# Side-chain replacements in a minibinder against YjbR

The starting design is a helical, 77-residue minibinder that rests its third and fourth helices against strands and adjoining loops of the YjbR protein from Actinomycetes.

Target sequence: MNDEITTTVGREFYSFDGRILEIFGGHALRFHIRHLHLRVTGPDRKGKRTVEIAHGRPEVPGTRHIWNYTAAEWEQAQGLVALLEAVQAAIDSTAGHRPV

Starting binder: NEEEEEEQALRRLVRAYRRSPRAVERALRRLVRRHGLSEQQFLQLMALVRYFKESGNFRRIRRHMRKFIPVVREFLQ

Modelled complex:
Amino acid sequence: MNDEITTTVGREFYSFDGRILEIFGGHALRFHIRHLHLRVTGPDRKGKRTVEIAHGRPEVPGTRHIWNYTAAEWEQAQGLVALLEAVQAAIDSTAGHRPV
Amino acid sequence: NEEEEEEQALRRLVRAYRRSPRAVERALRRLVRRHGLSEQQFLQLMALVRYFKESGNFRRIRRHMRKFIPVVREFLQ
């Protein structure tokens, strides 16, 4: 049984295996859920959604990577929505296991 | 050895892609479909081809390329 979630939106391929998120779109980005901050915002006035992914903690984030999706692109991006939800759930689960 | 052969096949495909991007893209879409793969998987292949074209880093994408190696080999025939 494969636990990996993959999707391609526009020209970018996303892969998430429960611990590692990879994004291929000319360059490769690789994030571990223990060092990953994810934020999805929008829609704005034109229906745009923004996906922000950064290394590090939300309060002290590292380099940010931002993708913008039109309303039409987002409507067709059901696979990406599912993938991002899985990523966020994994992040949340990891935060709950902080050693004392 | 097997990884090296797969990488060389992809290099040959990328060389063709540089010369005729639209023609290679059309051929790969047809071949992906013929191998029972989806339009999403075709888009995945193209993202990996573009990444490899710029980076030359096959090891990083090898696990994602595995299902496409038969497609690449048929394209080169």
């Amino acid at each position: 049984m494969n636990d990996e979630i993959t999707t391609t939106v526009g020209r970018e391929f996303y892969s998430f295996d429960g611990r590692i998120l990879e994004i291929f779109g000319g360059h490769a980005l690789r994030f571990h859920i223990r060092h990953l901050h994810l934020r999805v915002t929008g829609p704005d006035r034109k229906g745009k959604r923004t996906v922000e992914i950064a290394h590090g903690r939300p309060e002290v984030p590292g380099t940010r990577h931002i993708w913008n999706y039109t309303a039409a692109e987002w409507e067709q991006a059901q696979g990406l929505v599912a993938l991002l939800e899985a990523v966020q759930a994994a992040i949340d689960s990891t935060a709950g296991h902080r050693p004392v | 050895n097997e990884e090296e052969e797969e990488e060389q096949a992809l290099r040959r495909l990328v060389r063709a892609y540089r010369r005729s991007p639209r023609a290679v893209e059309r051929a790969l879409r047809r071949l992906v479909r013929r191998h029972g793969l989806s339009e999403q998987q075709f888009l995945q292949l193209m993202a990996l081809v573009r990444y490899f074209k710029e980076s030359g880093n096959f090891r990083r994408i090898r696990r994602h390329m595995r299902k496409f190696i038969p497609v690449v080999r048929e394209f080169l025939q």

Along binder helix 3, Gln40 and Leu43 meet target Thr8, Gln44 and Leu48 lie on target Phe13, Arg50 reaches target Arg11, and Tyr51 covers target Phe24, His27 and Ala28. From helix 4, Ile61 touches target Phe24, His64 spans both phenylalanines, and Arg63 forms salt bridges with target Glu4 and Glu22.

All structures and binding outcomes here are computed, with no experimental support. Each variant is built on and compared with the baseline, meaning the best design so far. Replacements are always in the binder.

## Leu43→Ile/Gln44→Asp/Ile61→Asn

The predicted effect on binding is neutral. Each new side chain keeps its predecessor's packing partner. Asp44 adds a hydrogen bond to target Thr8 and binder Glu54 pairs with target Arg11, but binder Gln40 loses its hydrogen bond. These changes may cancel, and the baseline stays.

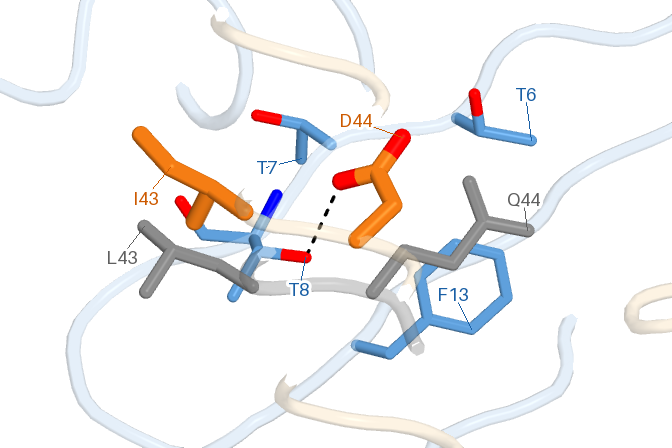
Gln44→Asp and Leu43→Ile beside target Thr8 and Phe13, with old side chains gray, new ones orange and target residues blue. These views use one predicted model apiece and draw its polar contacts as dashes; the text goes by what most predictions agree on, which may be fewer bonds.

## Gln40→Glu/Leu43→Arg/Gln44→Leu

The modelled interface is likely worse than the baseline's. The original residues cover target Thr8 and Phe13, but the variant cannot be placed reliably, so no individual replacement can be blamed.

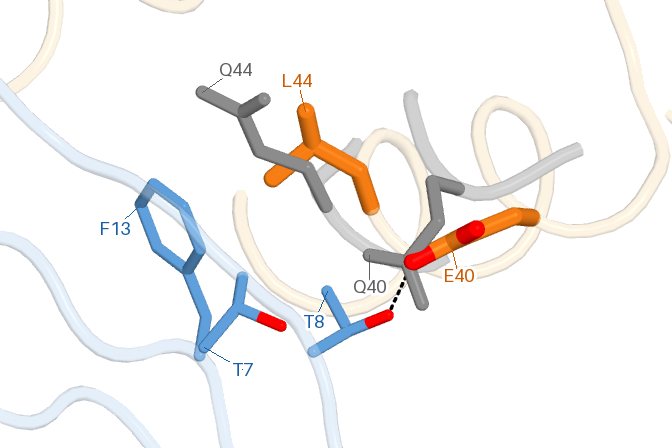
Gln44→Leu and Gln40→Glu near target Thr7, Thr8 and Phe13.

## Gln40→Glu/Leu43→Gln/Gln44→Arg

This variant is predicted to bind about as strongly as the baseline. Glu40 keeps the hydrogen bond to the target Thr8 backbone but loses the packing, Gln43 still touches that threonine, and Arg44 adds a hydrogen bond to target Thr6. Nothing is adopted. Since the previous variant also carries Glu40, its trouble probably involves Arg43, Leu44 or both.

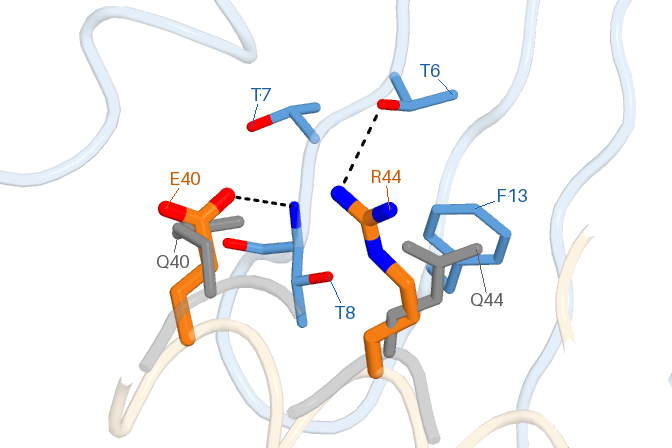
Gln44→Arg and Gln40→Glu near target Thr6, Thr8 and Phe13.

## Arg50→Trp

This replacement is computed to be neutral for binding. Tryptophan still leans on target Arg11, giving up a hydrogen bond to its backbone while removing a close pairing of positive charges. That may be an even trade, and Arg50 stays.

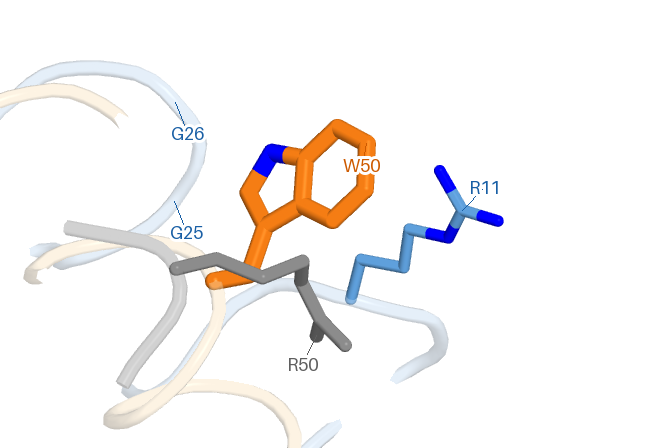
Arg50→Trp beside target Arg11, Gly25 and Gly26.

## Gln44→Ile/Arg60→Trp/Ile61→Phe

The predicted interface is likely poorer than the baseline's. Gln44 and Ile61 originally rest on the target's phenylalanines, with Arg60 at the margin. The more hydrophobic set finds no dependable placement, leaving the cause open.

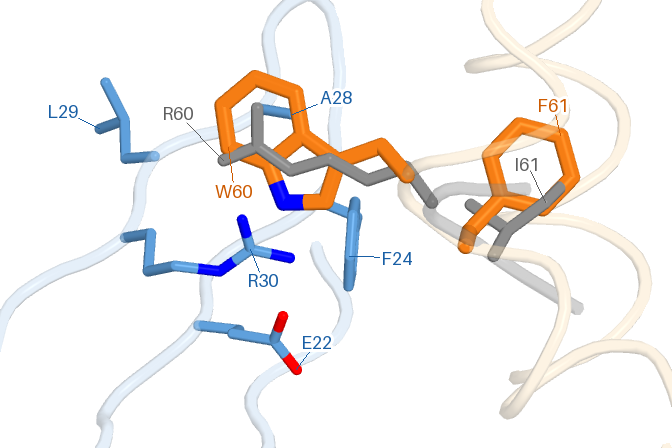
Arg60→Trp and Ile61→Phe near target Glu22, Phe24 and Arg30.

## Gln40→Glu

Predicted binding is stronger than in the baseline. Glutamate preserves the packing and backbone hydrogen bond at target Thr8 and adds a hydrogen bond to target Thr7. A carboxylate is a good acceptor, which plausibly suits this threonine-rich strand. Glu40 is carried forward.

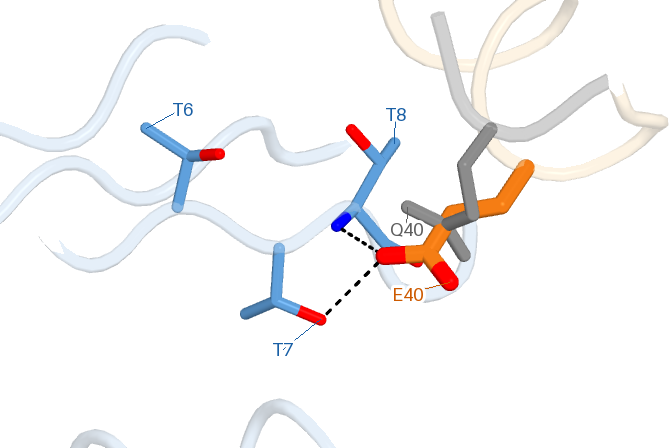
Gln40→Glu beside target Thr6, Thr7 and Thr8.

## Leu43→Gln

The expected effect on binding is unfavorable. Both side chains touch target Thr8, so the contacts do not explain it. Leucine may fit the threonine's methyl group better than a polar amide does.

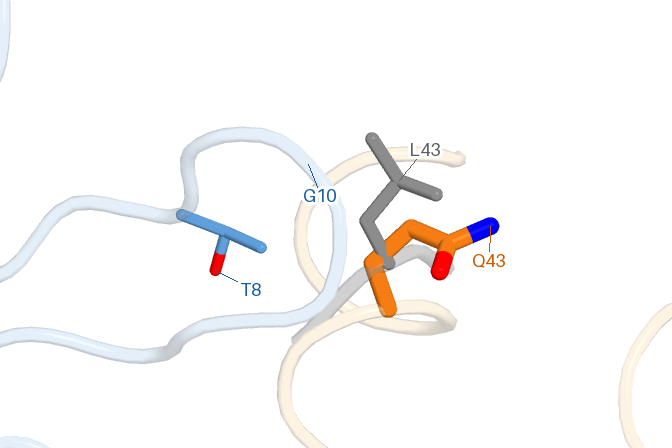
Leu43→Gln near target Thr8 and Gly10.

## Glu40→Lys/Gln44→His/Arg50→Lys

The computed interface is likely far worse than the baseline's, and no trustworthy arrangement emerges. Lysine cannot accept hydrogen bonds as Glu40 can at the target's threonine strand. That may contribute, although the other replacements could matter as much.

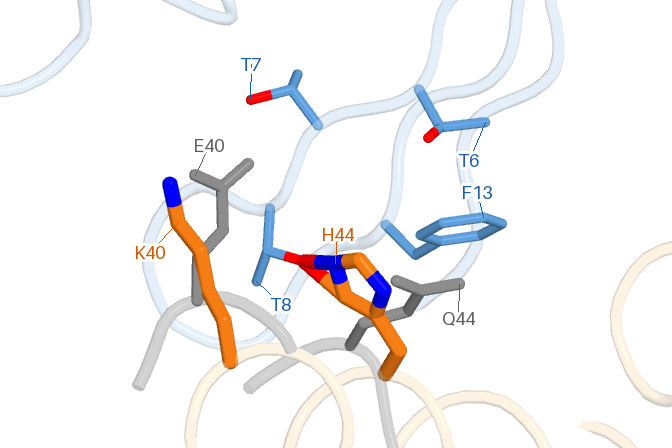
Glu40→Lys and Gln44→His near target Thr7, Thr8 and Phe13.

## Glu40→Arg/Leu43→Asn/Phe58→Tyr

This variant is expected to bind more weakly than the baseline. Arg40 and Asn43 only graze target Thr8, and the hydrogen bonds of Glu40 disappear. Position 58 has no lasting target contact in either form, so the loosened hold on the strand is the likelier cause.

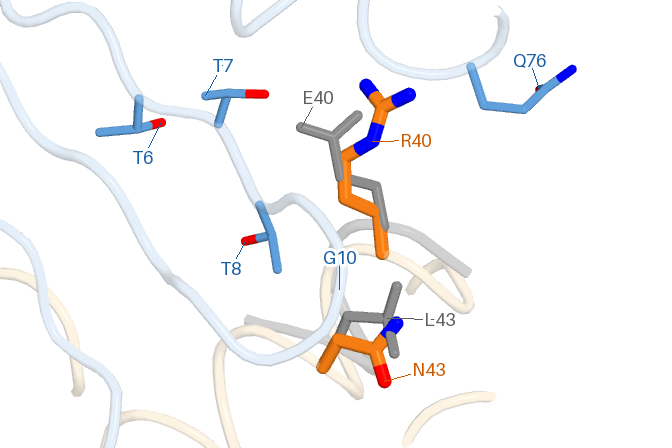
Glu40→Arg and Leu43→Asn near target Thr8, Gly10 and Gln76.

## Arg60→Pro

The replacement is unfavorable for predicted binding. In the current baseline, Arg60 forms a salt bridge with target Glu22 and lies against target Phe24, while proline hardly reaches either. Binder Glu40 also loses its packing, and Arg50 its hydrogen bond. Proline lacks a backbone NH and may disturb helix 4 enough to shift the binder.

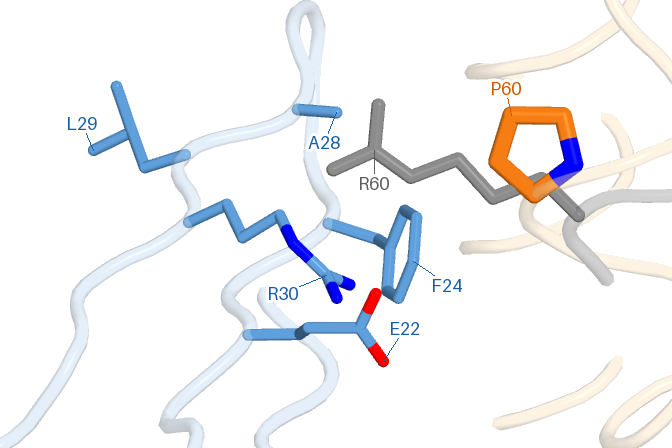
Arg60→Pro near target Glu22, Phe24 and Arg30.

## Leu48→Glu

The modelled interface is likely on a par with the baseline's. Glutamate maintains contact with target Phe13 and reaches target Phe24, while binder His64 gains a hydrogen bond to target Glu4. These additions may offset the cost of placing a charge beside aromatic rings. Leu48 stays.

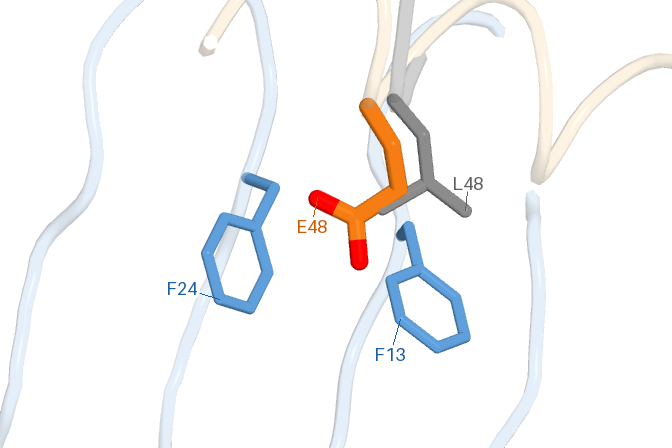
Leu48→Glu beside target Phe13 and Phe24.

## Tyr51→Phe/Glu54→His/Arg63→Asn

Computed binding is weaker than in the baseline, and the variant's position is uncertain. Asparagine cannot reproduce the salt bridges from Arg63 to target Glu4 and Glu22, a plausible cost that is not tested separately.

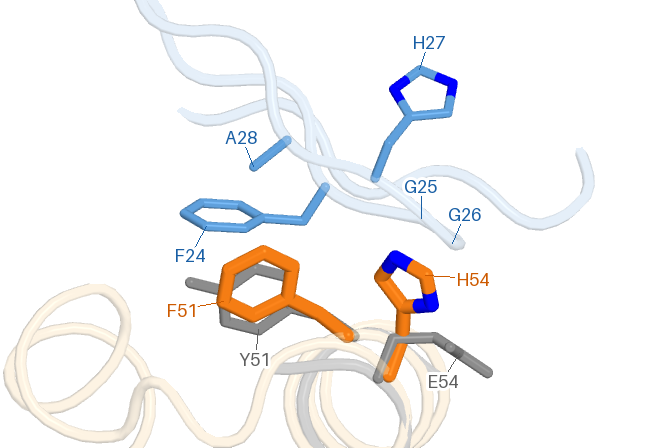
Tyr51→Phe and Glu54→His along target Phe24 through Ala28.

## Leu48→Phe

The predicted effect on binding is strongly unfavorable. Leucine sits against target Phe13, whereas the phenylalanine variant has no convincing docked arrangement. A larger, rigid ring may not fit here, even with aromatic neighbors.

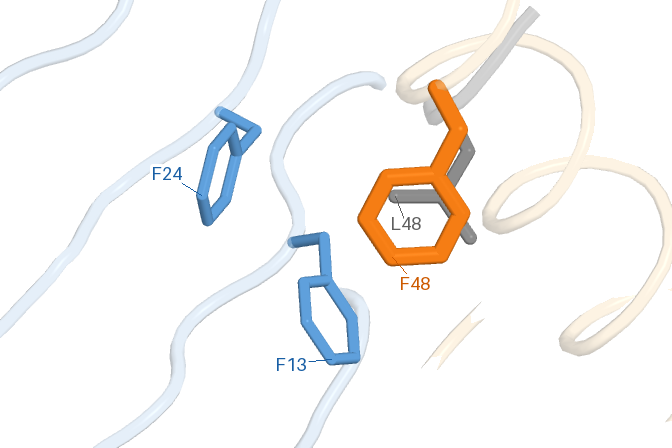
Leu48→Phe beside target Phe13 and Phe24.

## Tyr51→Arg/Arg63→Ile/His64→Asn

The predicted interface is likely much worse than the baseline's. The replacements remove rings that cover target Phe13 and Phe24, along with the charge facing target Glu4 and Glu22. Without a reliable placement, their contributions remain unresolved.

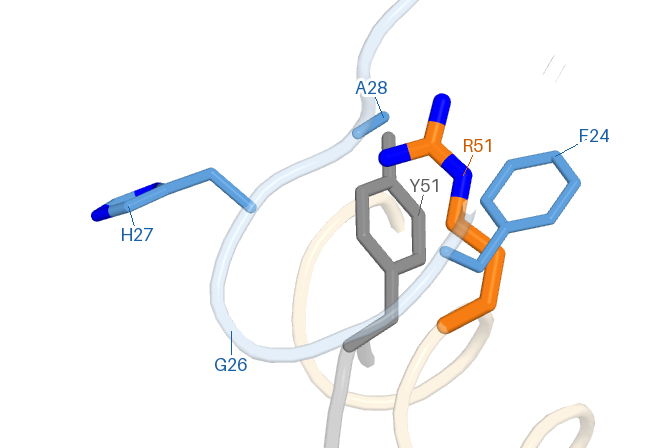
Tyr51→Arg near target Phe24, His27 and Ala28.

## Val49→Ile/Glu54→Arg/Ser55→Thr

This variant is predicted to bind far more strongly than the baseline. Where Glu54 only brushes target Gly26, Arg54 rests against it and hydrogen-bonds to its backbone. Thr55 skims target Ala28, Ile49 makes no persistent target contact, and binder Tyr51 leaves target His27. Arginine's long reach and donor groups offer a possible explanation, but the gain belongs to the whole set, which is carried forward.

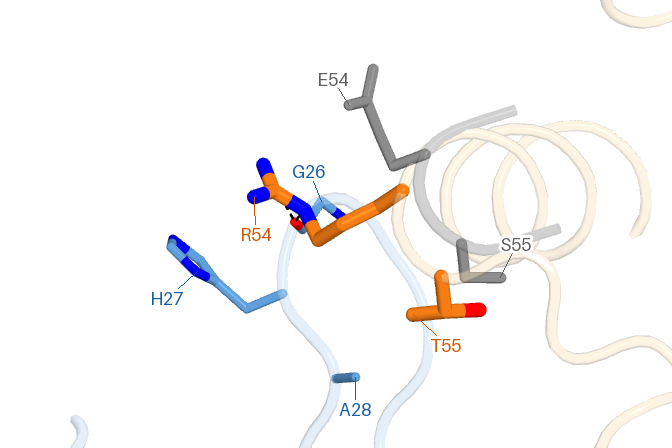
Glu54→Arg and Ser55→Thr beside target Gly26, His27 and Ala28.

## Tyr51→Ser

The computed effect on binding is strongly favorable. Serine retains contact with target Phe24 and Ala28 and hydrogen-bonds to the backbone of target Gly25, Gly26 and His27. Tyrosine bonds only to Gly25, through its own backbone.

Binder Ala47 now touches target Phe24, and both Ala47 and Arg50 bond to the target Gly25 backbone. The smaller side chain probably lets helix 3 settle closer to the loop. This apparently outweighs losing the Arg54 hydrogen bond to target Gly26 and the Arg60 salt bridge to target Glu22. Ser51 joins the baseline.

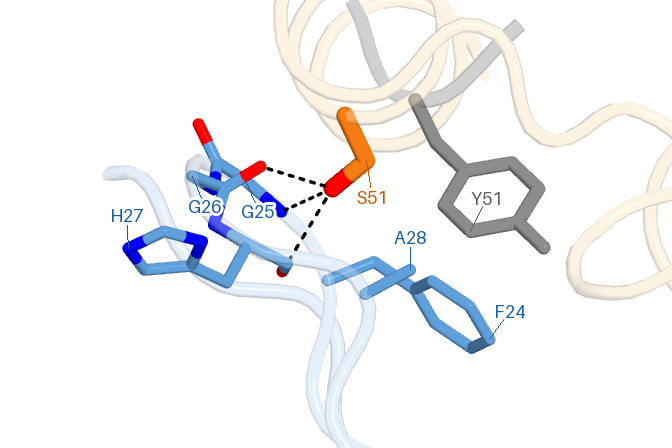
Tyr51→Ser along target Phe24 through Ala28.

## Arg50→Asp

The modelled interface is likely worse than the baseline's. Aspartate forms a salt bridge with target Arg11, which also gains contacts from binder Tyr17, Glu25 and Met46. However, the hydrogen bonds from Arg50 to the target backbone at Arg11 and Gly25 vanish, as does packing by binder Leu43 and Ala47. Matching the charge seems not to repay those losses.

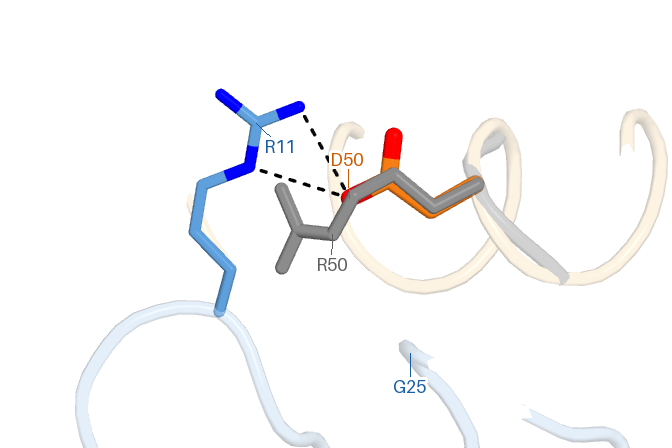
Arg50→Asp beside target Arg11 and Gly25.

## Leu48→Glu on the Ser51 baseline

Predicted binding is far weaker than in the baseline. Leu48 now contacts both target Phe13 and Phe24, and the glutamate variant cannot be docked with confidence. The same replacement is neutral on the earlier baseline, so the intervening changes may have enclosed this site, making a charge harder to accommodate.

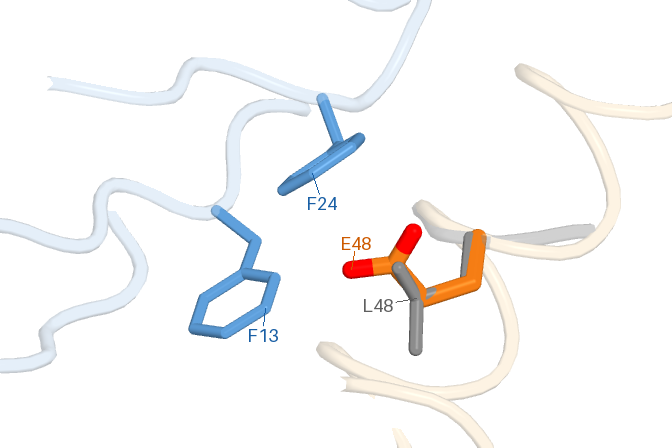
Leu48→Glu near target Phe13 and Phe24, with the variant laid onto the earlier design's pose.

## The final design and what the target wants

The best design overall carries Gln40→Glu/Val49→Ile/Tyr51→Ser/Glu54→Arg/Ser55→Thr. Its interface is confidently predicted and ranks far above the starting one.

Final binder: NEEEEEEQALRRLVRAYRRSPRAVERALRRLVRRHGLSEEQFLQLMALIRSFKRTGNFRRIRRHMRKFIPVVREFLQ

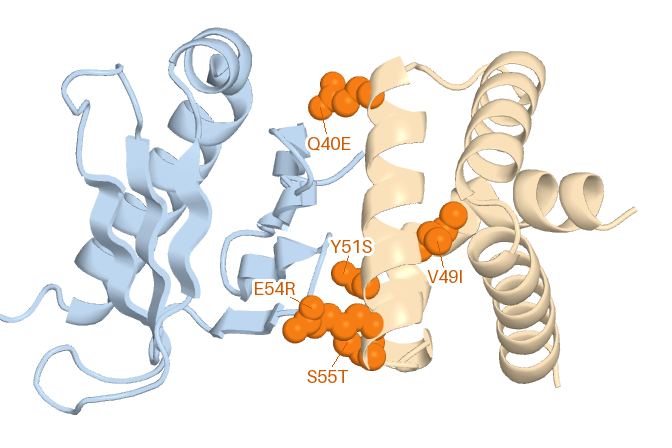
The final complex, with the target pale blue, the binder pale orange and side chains that differ from the start as orange spheres.

The predictions favor a binder whose helix 3 lies close along the target's Gly25–Ala28 loop. That means a small hydrogen-bonding serine at 51, with Ala47 and Arg50 engaging the target backbone. Arg54, introduced as part of a set, ends up bonding to target His27. At target Thr8, they favor an acceptor, Glu40, beside a nonpolar Leu43.

Target Phe13 and Phe24 form the hydrophobic center, covered by binder Gln44, Ala47, Leu48, Ile61 and His64, with an aliphatic side chain preferred at 48. Around it, the model retains positive Arg63 against target Glu4 and Glu22, and Arg60 against the target Ala28 backbone.

The predictions argue against glutamine at 43, phenylalanine at 48, aspartate at 50 and proline at 60. They also disfavor glutamate at 48 once the loop contacts are in place, so a replacement tolerated on one baseline needs checking again on the next.